# Fitting a nanobody to ribosomal protein L7ae

The starting design is a nanobody that lays its third binding loop, CDR3, along a strand of the 50S ribosomal protein L7ae from Oscillospiraceae. Every structure and binding effect described here is computed, not measured.

Target: MKNSKRRWRKVNDRLLNFLGLCRRAGKMKIGCDTVIESVELKNAKLVLLANDISENTKKKVISAISGTTYEILDYSKDELSFALGKTCAVLSVEDEGFAKKLSELISNKGGTLND

Starting design: QVQLVESGGGLVQAGGSLRLSCAASGRTSSLAAMGWFRQAQGKEREFVATIILGIGRTYYTNSVKGRFTISRDDATNTVYLQMNSLKPEDTAIYYCAAAPAFSITRRRSPELYDYWGQGTQVTVSS

Predicted structure:
């Protein structure tokens, strides 16, 4: 059974919509090894992980992205993949402007950054 | 791999100002963020401020917003905490901290930060 509520949420989600914009602008890399390379080349400004990434993959990524900020998003792999049109559990943002805006959207969505 | 050395602590009257400095040395290019925590006597270490070294964005705990400013001098690998309008409740040991990989939503957790300075005492008298 198709979950129309989750599909509607992805279409109207400001954070997912902005991720889509980032990808269409050519400022995103997708995939664990590709993201690690993005960081090693000093291109990555922000790394984003799905909330259902395996613990082993999470440890591999975080240990390999020294010098970079990251977030574990409140989206599953399926939700990210649907929004981006490509299988995605790990992505990097390679532009400062997009990275700053995404950080704001993540902060606002979480509600924890009013400290 | 990374050493952090704080300076600038001391005794100041309420309403006064201090500037803390944290000089980073070693593999500083591996750091994603630097920041400040503080620990008052009998309390747990608490987040004060952090700066993301790549994009320059800053975050503050609510009780210091508008009074404290974190900044960075890239040429000297030094991070500063300018503390204005100091209050007796700001009295604490202030620690510089650095994170090789940084998470905005986890910025308040001491466990995110691998490197720590020795601490510098700030005492605000009424």

Numbering runs sequentially along each chain, with no antibody scheme. The backbones of binder Ser30, Pro100 and Phe102 hydrogen-bond to the target backbone from Gly67 to Tyr70, while binder Ser103, Ile104 and Thr105 bond to target Glu71. Binder Arg107 and Arg108 form salt bridges with target Asp115.

## Round 1

Problem: Estimate whether p.Ser30Glu/p.Arg107Val improves, impairs or maintains binding.

Solution: It likely impairs binding greatly. Binder Ser30 normally bonds to target Gly67, and binder Arg107 pairs with target Asp115. Valine cannot form that salt bridge, but the variant has no reliable placement, and neither replacement can be singled out.

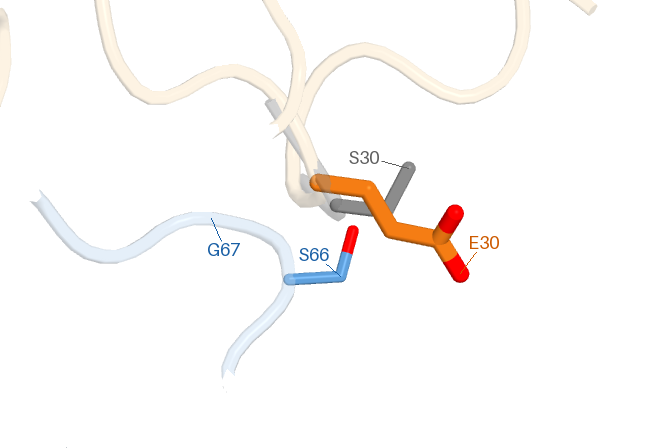
Binder p.Ser30Glu beside target Ser66 and Gly67, with the old side chain gray, the new one orange and target residues blue. In every panel, a dashed line is a polar contact in that particular model; the text counts only contacts that most of the models share.

## Round 2

Problem: The p.Tyr59Arg variant and the running best bind about equally. True or false?

Solution: False; the variant is predicted to bind better and becomes the running best. In CDR2, tyrosine grazes target Ser103 and Ser107, whereas arginine grazes target Ser107 and Asp115. Binder Ile104 loses its packing against target Ser103. Attraction to the aspartate might help in this setting, but such faint contacts explain little.

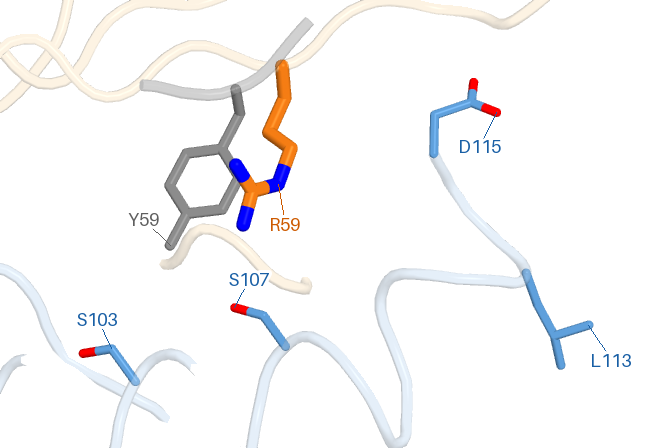
Binder p.Tyr59Arg with target Ser103, Ser107 and Asp115.

## Round 3

Problem: Would the p.Ser103Pro variant outcompete the running best for the target?

Solution: No, it is predicted to lose badly. Binder Ser103 rests against target Tyr70 and bonds to target Glu71. Proline lacks both a hydroxyl and a backbone NH and constrains the loop, which may explain why no dependable complex emerges.

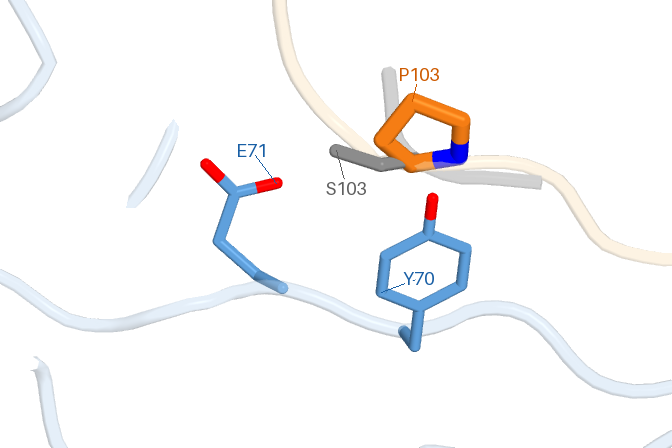
Binder p.Ser103Pro with target Tyr70 and Glu71.

## Round 4

Problem: Is there any binding benefit from p.Pro100Arg/p.Ala101Val?

Solution: Yes, a predicted benefit, and both replacements carry forward. Arginine keeps proline's backbone bond to target Gly67, packs against target Ser66, and hydrogen-bonds to that serine and the backbone of target Ile62. Valine, like alanine, sits against target Ile65 and Tyr70. Longer reach and extra nonpolar bulk may together outweigh the packing lost by binder Ile52 and Leu112.

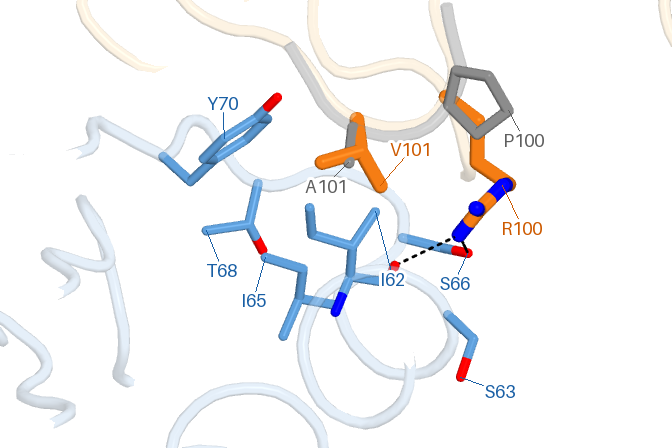
Binder p.Pro100Arg/p.Ala101Val with target Ile62, Ile65, Ser66 and Tyr70.

## Round 5

Problem: Estimate whether p.Ala32Thr/p.Arg100Leu/p.Ser103Leu/p.Arg106Gln improves, impairs or maintains binding.

Solution: It likely impairs binding severely. The variant cannot be placed with confidence. Leucines cannot reproduce the side-chain bonds from binder Arg100 and Ser103 to target Ser66 and Glu71, a possible cause, though the other replacements may contribute.

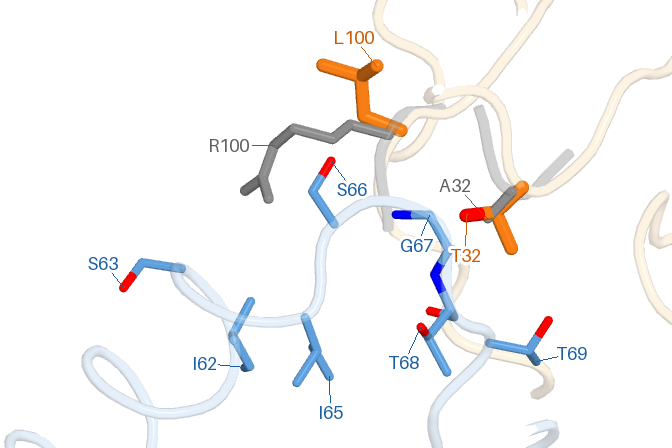
Binder p.Ala32Thr/p.Arg100Leu with target Ser66, Gly67 and Thr68.

## Round 6

Problem: The p.Arg106Gly variant and the running best bind about equally. True or false?

Solution: False; the variant is predicted to bind worse. Arginine only brushes target Tyr70, and glycine makes no lasting contact. Binder Phe102 loses its backbone bond to target Thr68, although binder Ile52 and Ile104 gain contacts. Glycine's flexibility may make CDR3 costlier to hold in shape.

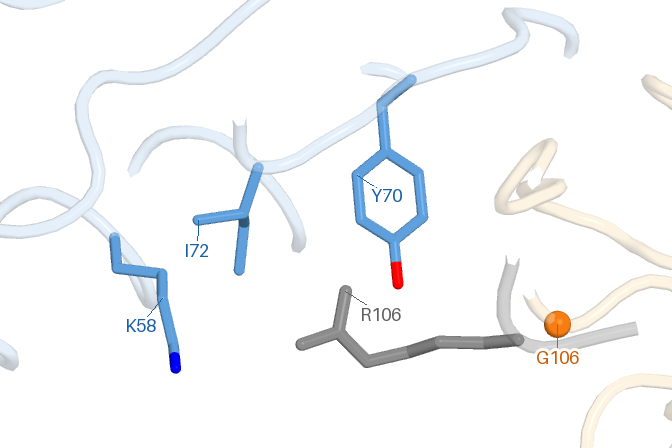
Binder p.Arg106Gly with target Lys58, Tyr70 and Ile72.

## Round 7

Problem: Would the p.Leu31Glu/p.Ile52Ser/p.Gly54Asn/p.Val101Gln variant outcompete the running best?

Solution: No, it is expected to lose by a wide margin. Binder Leu31, Ile52 and Gly54 only skim the target, whereas Val101 leans on target Ile65 and Tyr70. Polar glutamine may suit that nonpolar patch poorly, but there is no trustworthy structure of the variant to check.

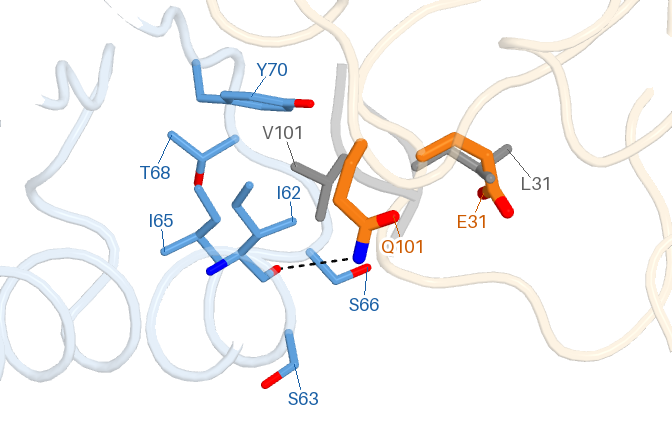
Binder p.Leu31Glu/p.Val101Gln with target Ile65, Thr68 and Tyr70.

## Round 8

Problem: Is there any binding benefit from p.Thr105Asn?

Solution: None; it is a predicted liability. Asparagine preserves threonine's hydrogen bonds to target Glu71 and adds packing there. However, binder Arg100 loses its bond to target Ile62 and its packing against target Ser66, so the cost may arise elsewhere along the loop.

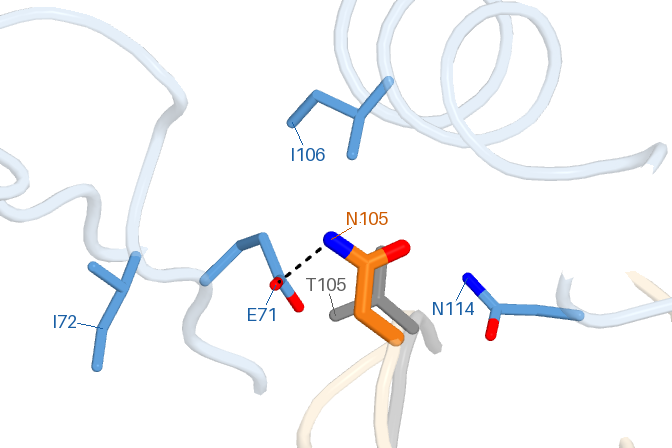
Binder p.Thr105Asn with target Glu71, Ile72 and Ile106.

## Round 9

Problem: Estimate whether p.Ala32Leu/p.Arg57Trp/p.Phe102Tyr/p.Thr105Lys improves, impairs or maintains binding.

Solution: It likely impairs binding greatly, and no convincing complex forms. Tryptophan cannot keep binder Arg57's salt bridge to target Glu104. Leucine and lysine may also crowd the places where smaller binder residues meet target Gly67, Thr68 and Glu71.

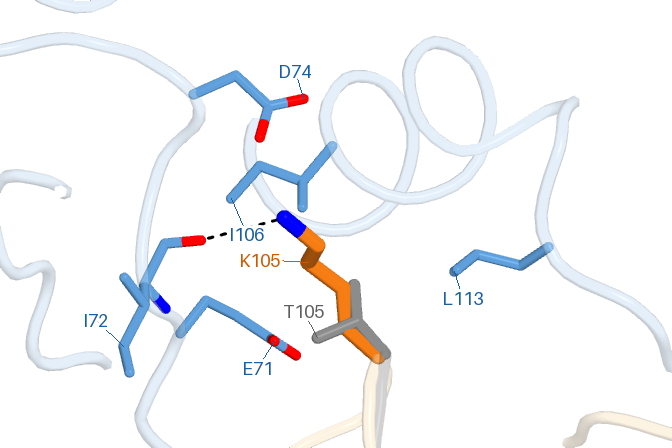
Binder p.Thr105Lys with target Glu71, Ile72 and Asp74.

## Round 10

Problem: The p.Arg100Ile/p.Val101Ile/p.Arg106Asp/p.Arg107Ser variant and the running best bind about equally. True or false?

Solution: False; modelled binding is far worse. Binder Ile100 gives up arginine's hydrogen bonds to target Ile62 and Ser66, and binder Ser107 loses the salt bridge to target Asp115. Binder Ile101 trades packing on target Ile65 for Ile62, while binder Asp106 finds no stable partner. The lost polar contacts plausibly add up.

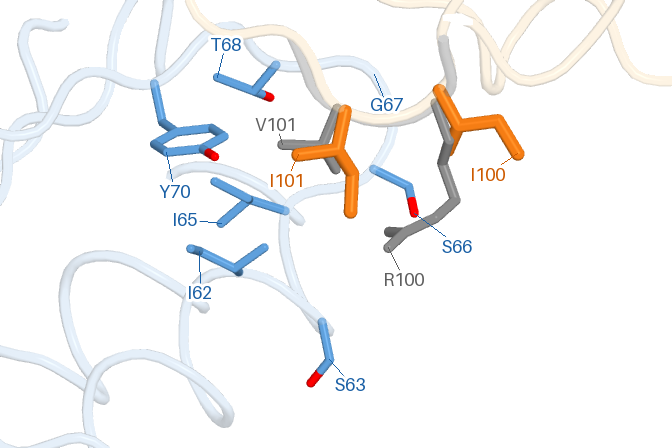
Binder p.Arg100Ile/p.Val101Ile with target Ile62, Ile65, Ser66 and Tyr70.

## Round 11

Problem: Would the p.Ala32Asn/p.Phe102Tyr/p.Ile104Tyr/p.Arg108Asn variant outcompete the running best?

Solution: No, it is predicted to lose heavily. Binder Asn32 adds hydrogen bonds to target Thr68 and Thr69, and binder Tyr104 adds packing against target Ser107. Meanwhile, binder Arg59 loses its bond to that serine, and binder Arg57 its packing against target Glu104. This mixed exchange does not explain so large a drop.

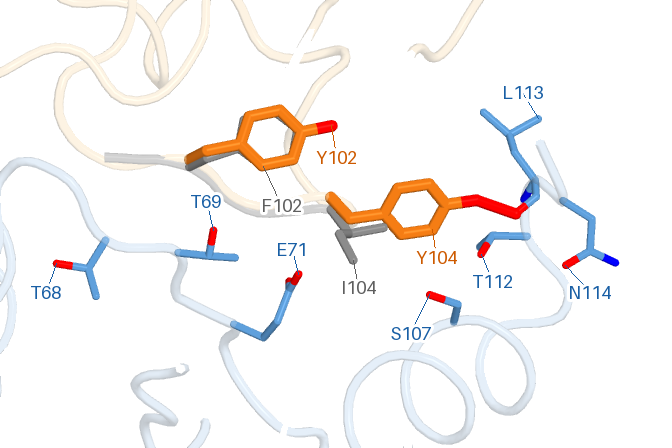
Binder p.Phe102Tyr/p.Ile104Tyr with target Thr68, Thr69, Glu71 and Ser107.

## Round 12

Problem: Is there any binding benefit from p.Phe102Leu/p.Thr105Ser?

Solution: None; the pair is a computed liability. Serine retains threonine's hydroxyl and bonds to target Glu71. Leucine keeps the backbone bond to target Tyr70 but loses the one to Thr68. That loss may matter here, despite gains that include a salt bridge from binder Arg59 to target Asp115.

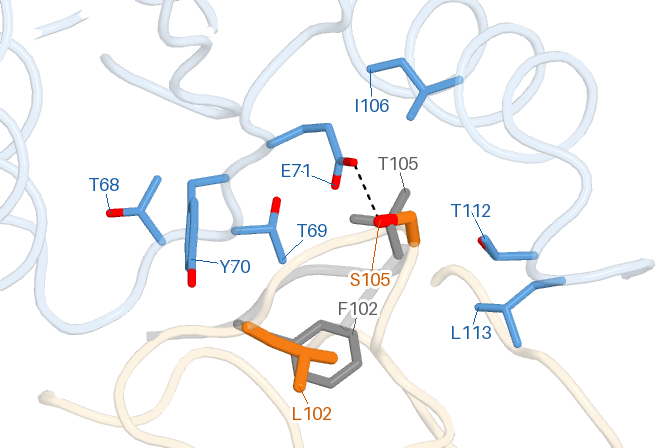
Binder p.Phe102Leu/p.Thr105Ser with target Thr68, Tyr70 and Glu71.

## Round 13

Problem: Estimate whether p.Arg59His/p.Arg100His/p.Ser103Arg/p.Arg106Leu improves, impairs or maintains binding.

Solution: It likely impairs binding severely. The nanobody shifts, and the histidines lose the arginines' bonds to target Ser107, Ile62, Ser66 and Gly67. Binder Arg103 lies against target Tyr70 and Ile72 without serine's bond to Glu71. Releasing several anchors together probably unsettles the interface.

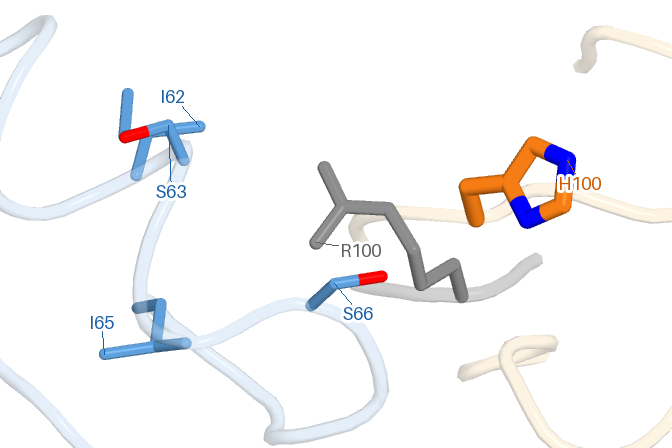
Binder p.Arg100His with target Ile62, Ile65 and Ser66.

## Round 14

Problem: The p.Arg57Lys/p.Arg59Tyr/p.Phe102Leu/p.Thr105Ser variant and the running best bind about equally. True or false?

Solution: False; the variant is predicted to bind better, and all four replacements carry forward. Where binder Arg59 bonds to target Ser107, the restored tyrosine packs against target Ser107 and Asp115 and bonds to the backbone of target Ser103. Binder Lys57 lies against target Lys100 and Glu104, without arginine's hydrogen bond or salt bridge. The other two replacements repeat round 12, so the CDR2 pair appears to make the difference.

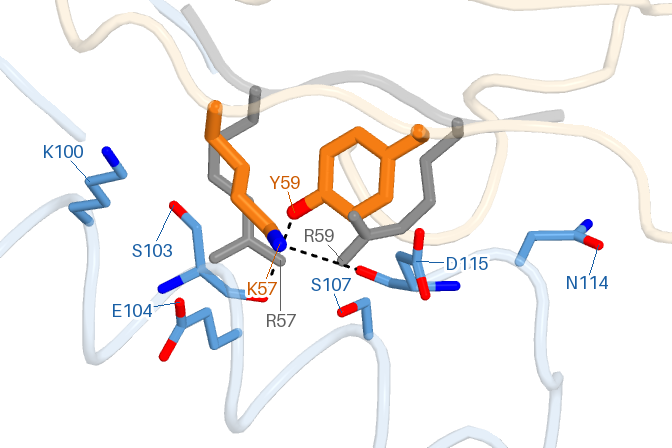
Binder p.Arg57Lys/p.Arg59Tyr with target Lys100, Ser103, Glu104, Ser107 and Asp115.

## Round 15

Problem: Would a p.Tyr59Arg variant now outcompete the running best?

Solution: No, it is predicted to lose badly. Tyrosine's hydrogen bond and packing give way to glancing contacts with target Ser103, Glu104, Ser107 and Asp115. In round 2 the same replacement removes a scarcely engaged tyrosine; here it removes a well-seated one, which may explain the reversal.

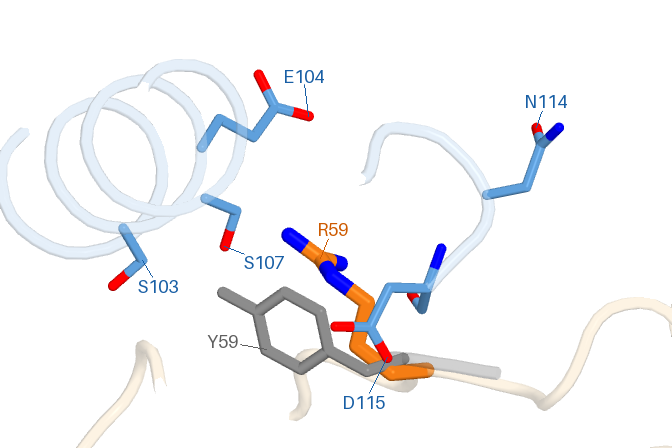
Binder p.Tyr59Arg with target Ser103, Glu104, Ser107 and Asp115.

## Round 16

Problem: Is there any binding benefit from p.Leu31Ser/p.Ala32Leu/p.Lys57Ala/p.Arg108Tyr?

Solution: None; it is a large predicted liability. Binder Leu32 loses alanine's packing against target Gly67 and Thr68, binder Ala57 no longer reaches target Lys100 and Glu104, and binder Ser30 loses its backbone bond. Binder Tyr108 gains packing along the target's tail, Leu113 to Asp115, apparently too little to compensate.

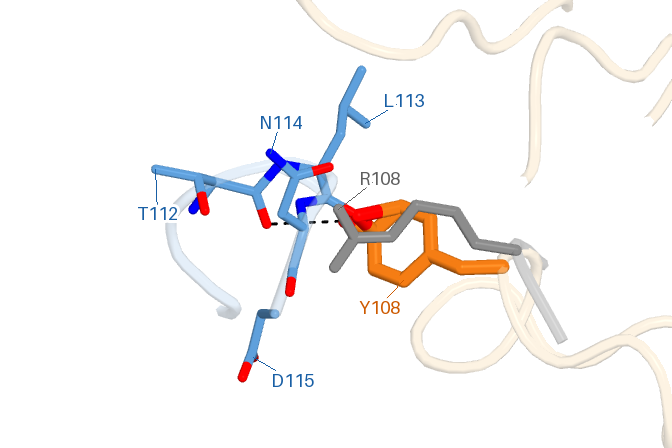
Binder p.Arg108Tyr with target Leu113, Asn114 and Asp115.

## What this target wants

The overall best comes from round 14 and carries p.Arg57Lys/p.Pro100Arg/p.Ala101Val/p.Phe102Leu/p.Thr105Ser. It is predicted to bind far better than the start, with a confidently modelled interface.

Final design: QVQLVESGGGLVQAGGSLRLSCAASGRTSSLAAMGWFRQAQGKEREFVATIILGIGKTYYTNSVKGRFTISRDDATNTVYLQMNSLKPEDTAIYYCAAARVLSISRRRSPELYDYWGQGTQVTVSS

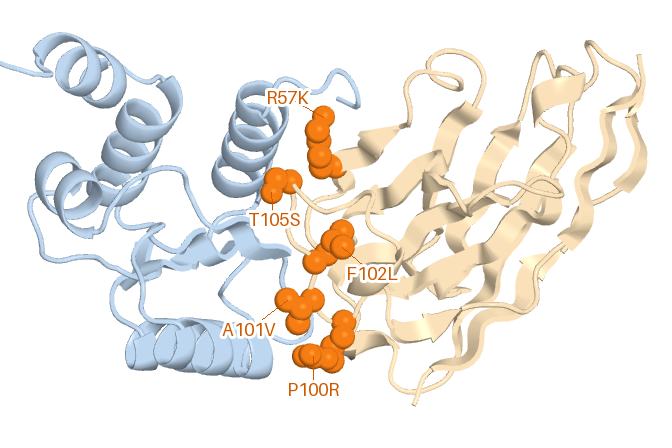
The final complex, with the target pale blue, the binder pale orange and side chains that differ from the start as orange spheres.

The predictions favor a CDR3 whose backbone pairs with target Gly67 and Tyr70. Along it, they favor long, polar Arg100 beside target Ser66, compact, nonpolar Val101 against target Ile65 and Tyr70, and small hydroxyl-bearing residues at binder positions 103 and 105 for target Glu71. Binder Ile104 adds packing against target Ser103 and Ile106.

Outside CDR3, the favored design keeps binder Ala32 small and sets binder Ile55, Lys57 and Tyr59 against the target helix, though the preference at 59 depends on the other residues present.

The predictions disfavor proline at binder position 103, asparagine at 105 and glycine at 106. Enlarging binder Ala32 or removing binder Arg100 or Arg107 also fares poorly, but those changes appear only alongside others, so their individual costs remain uncertain.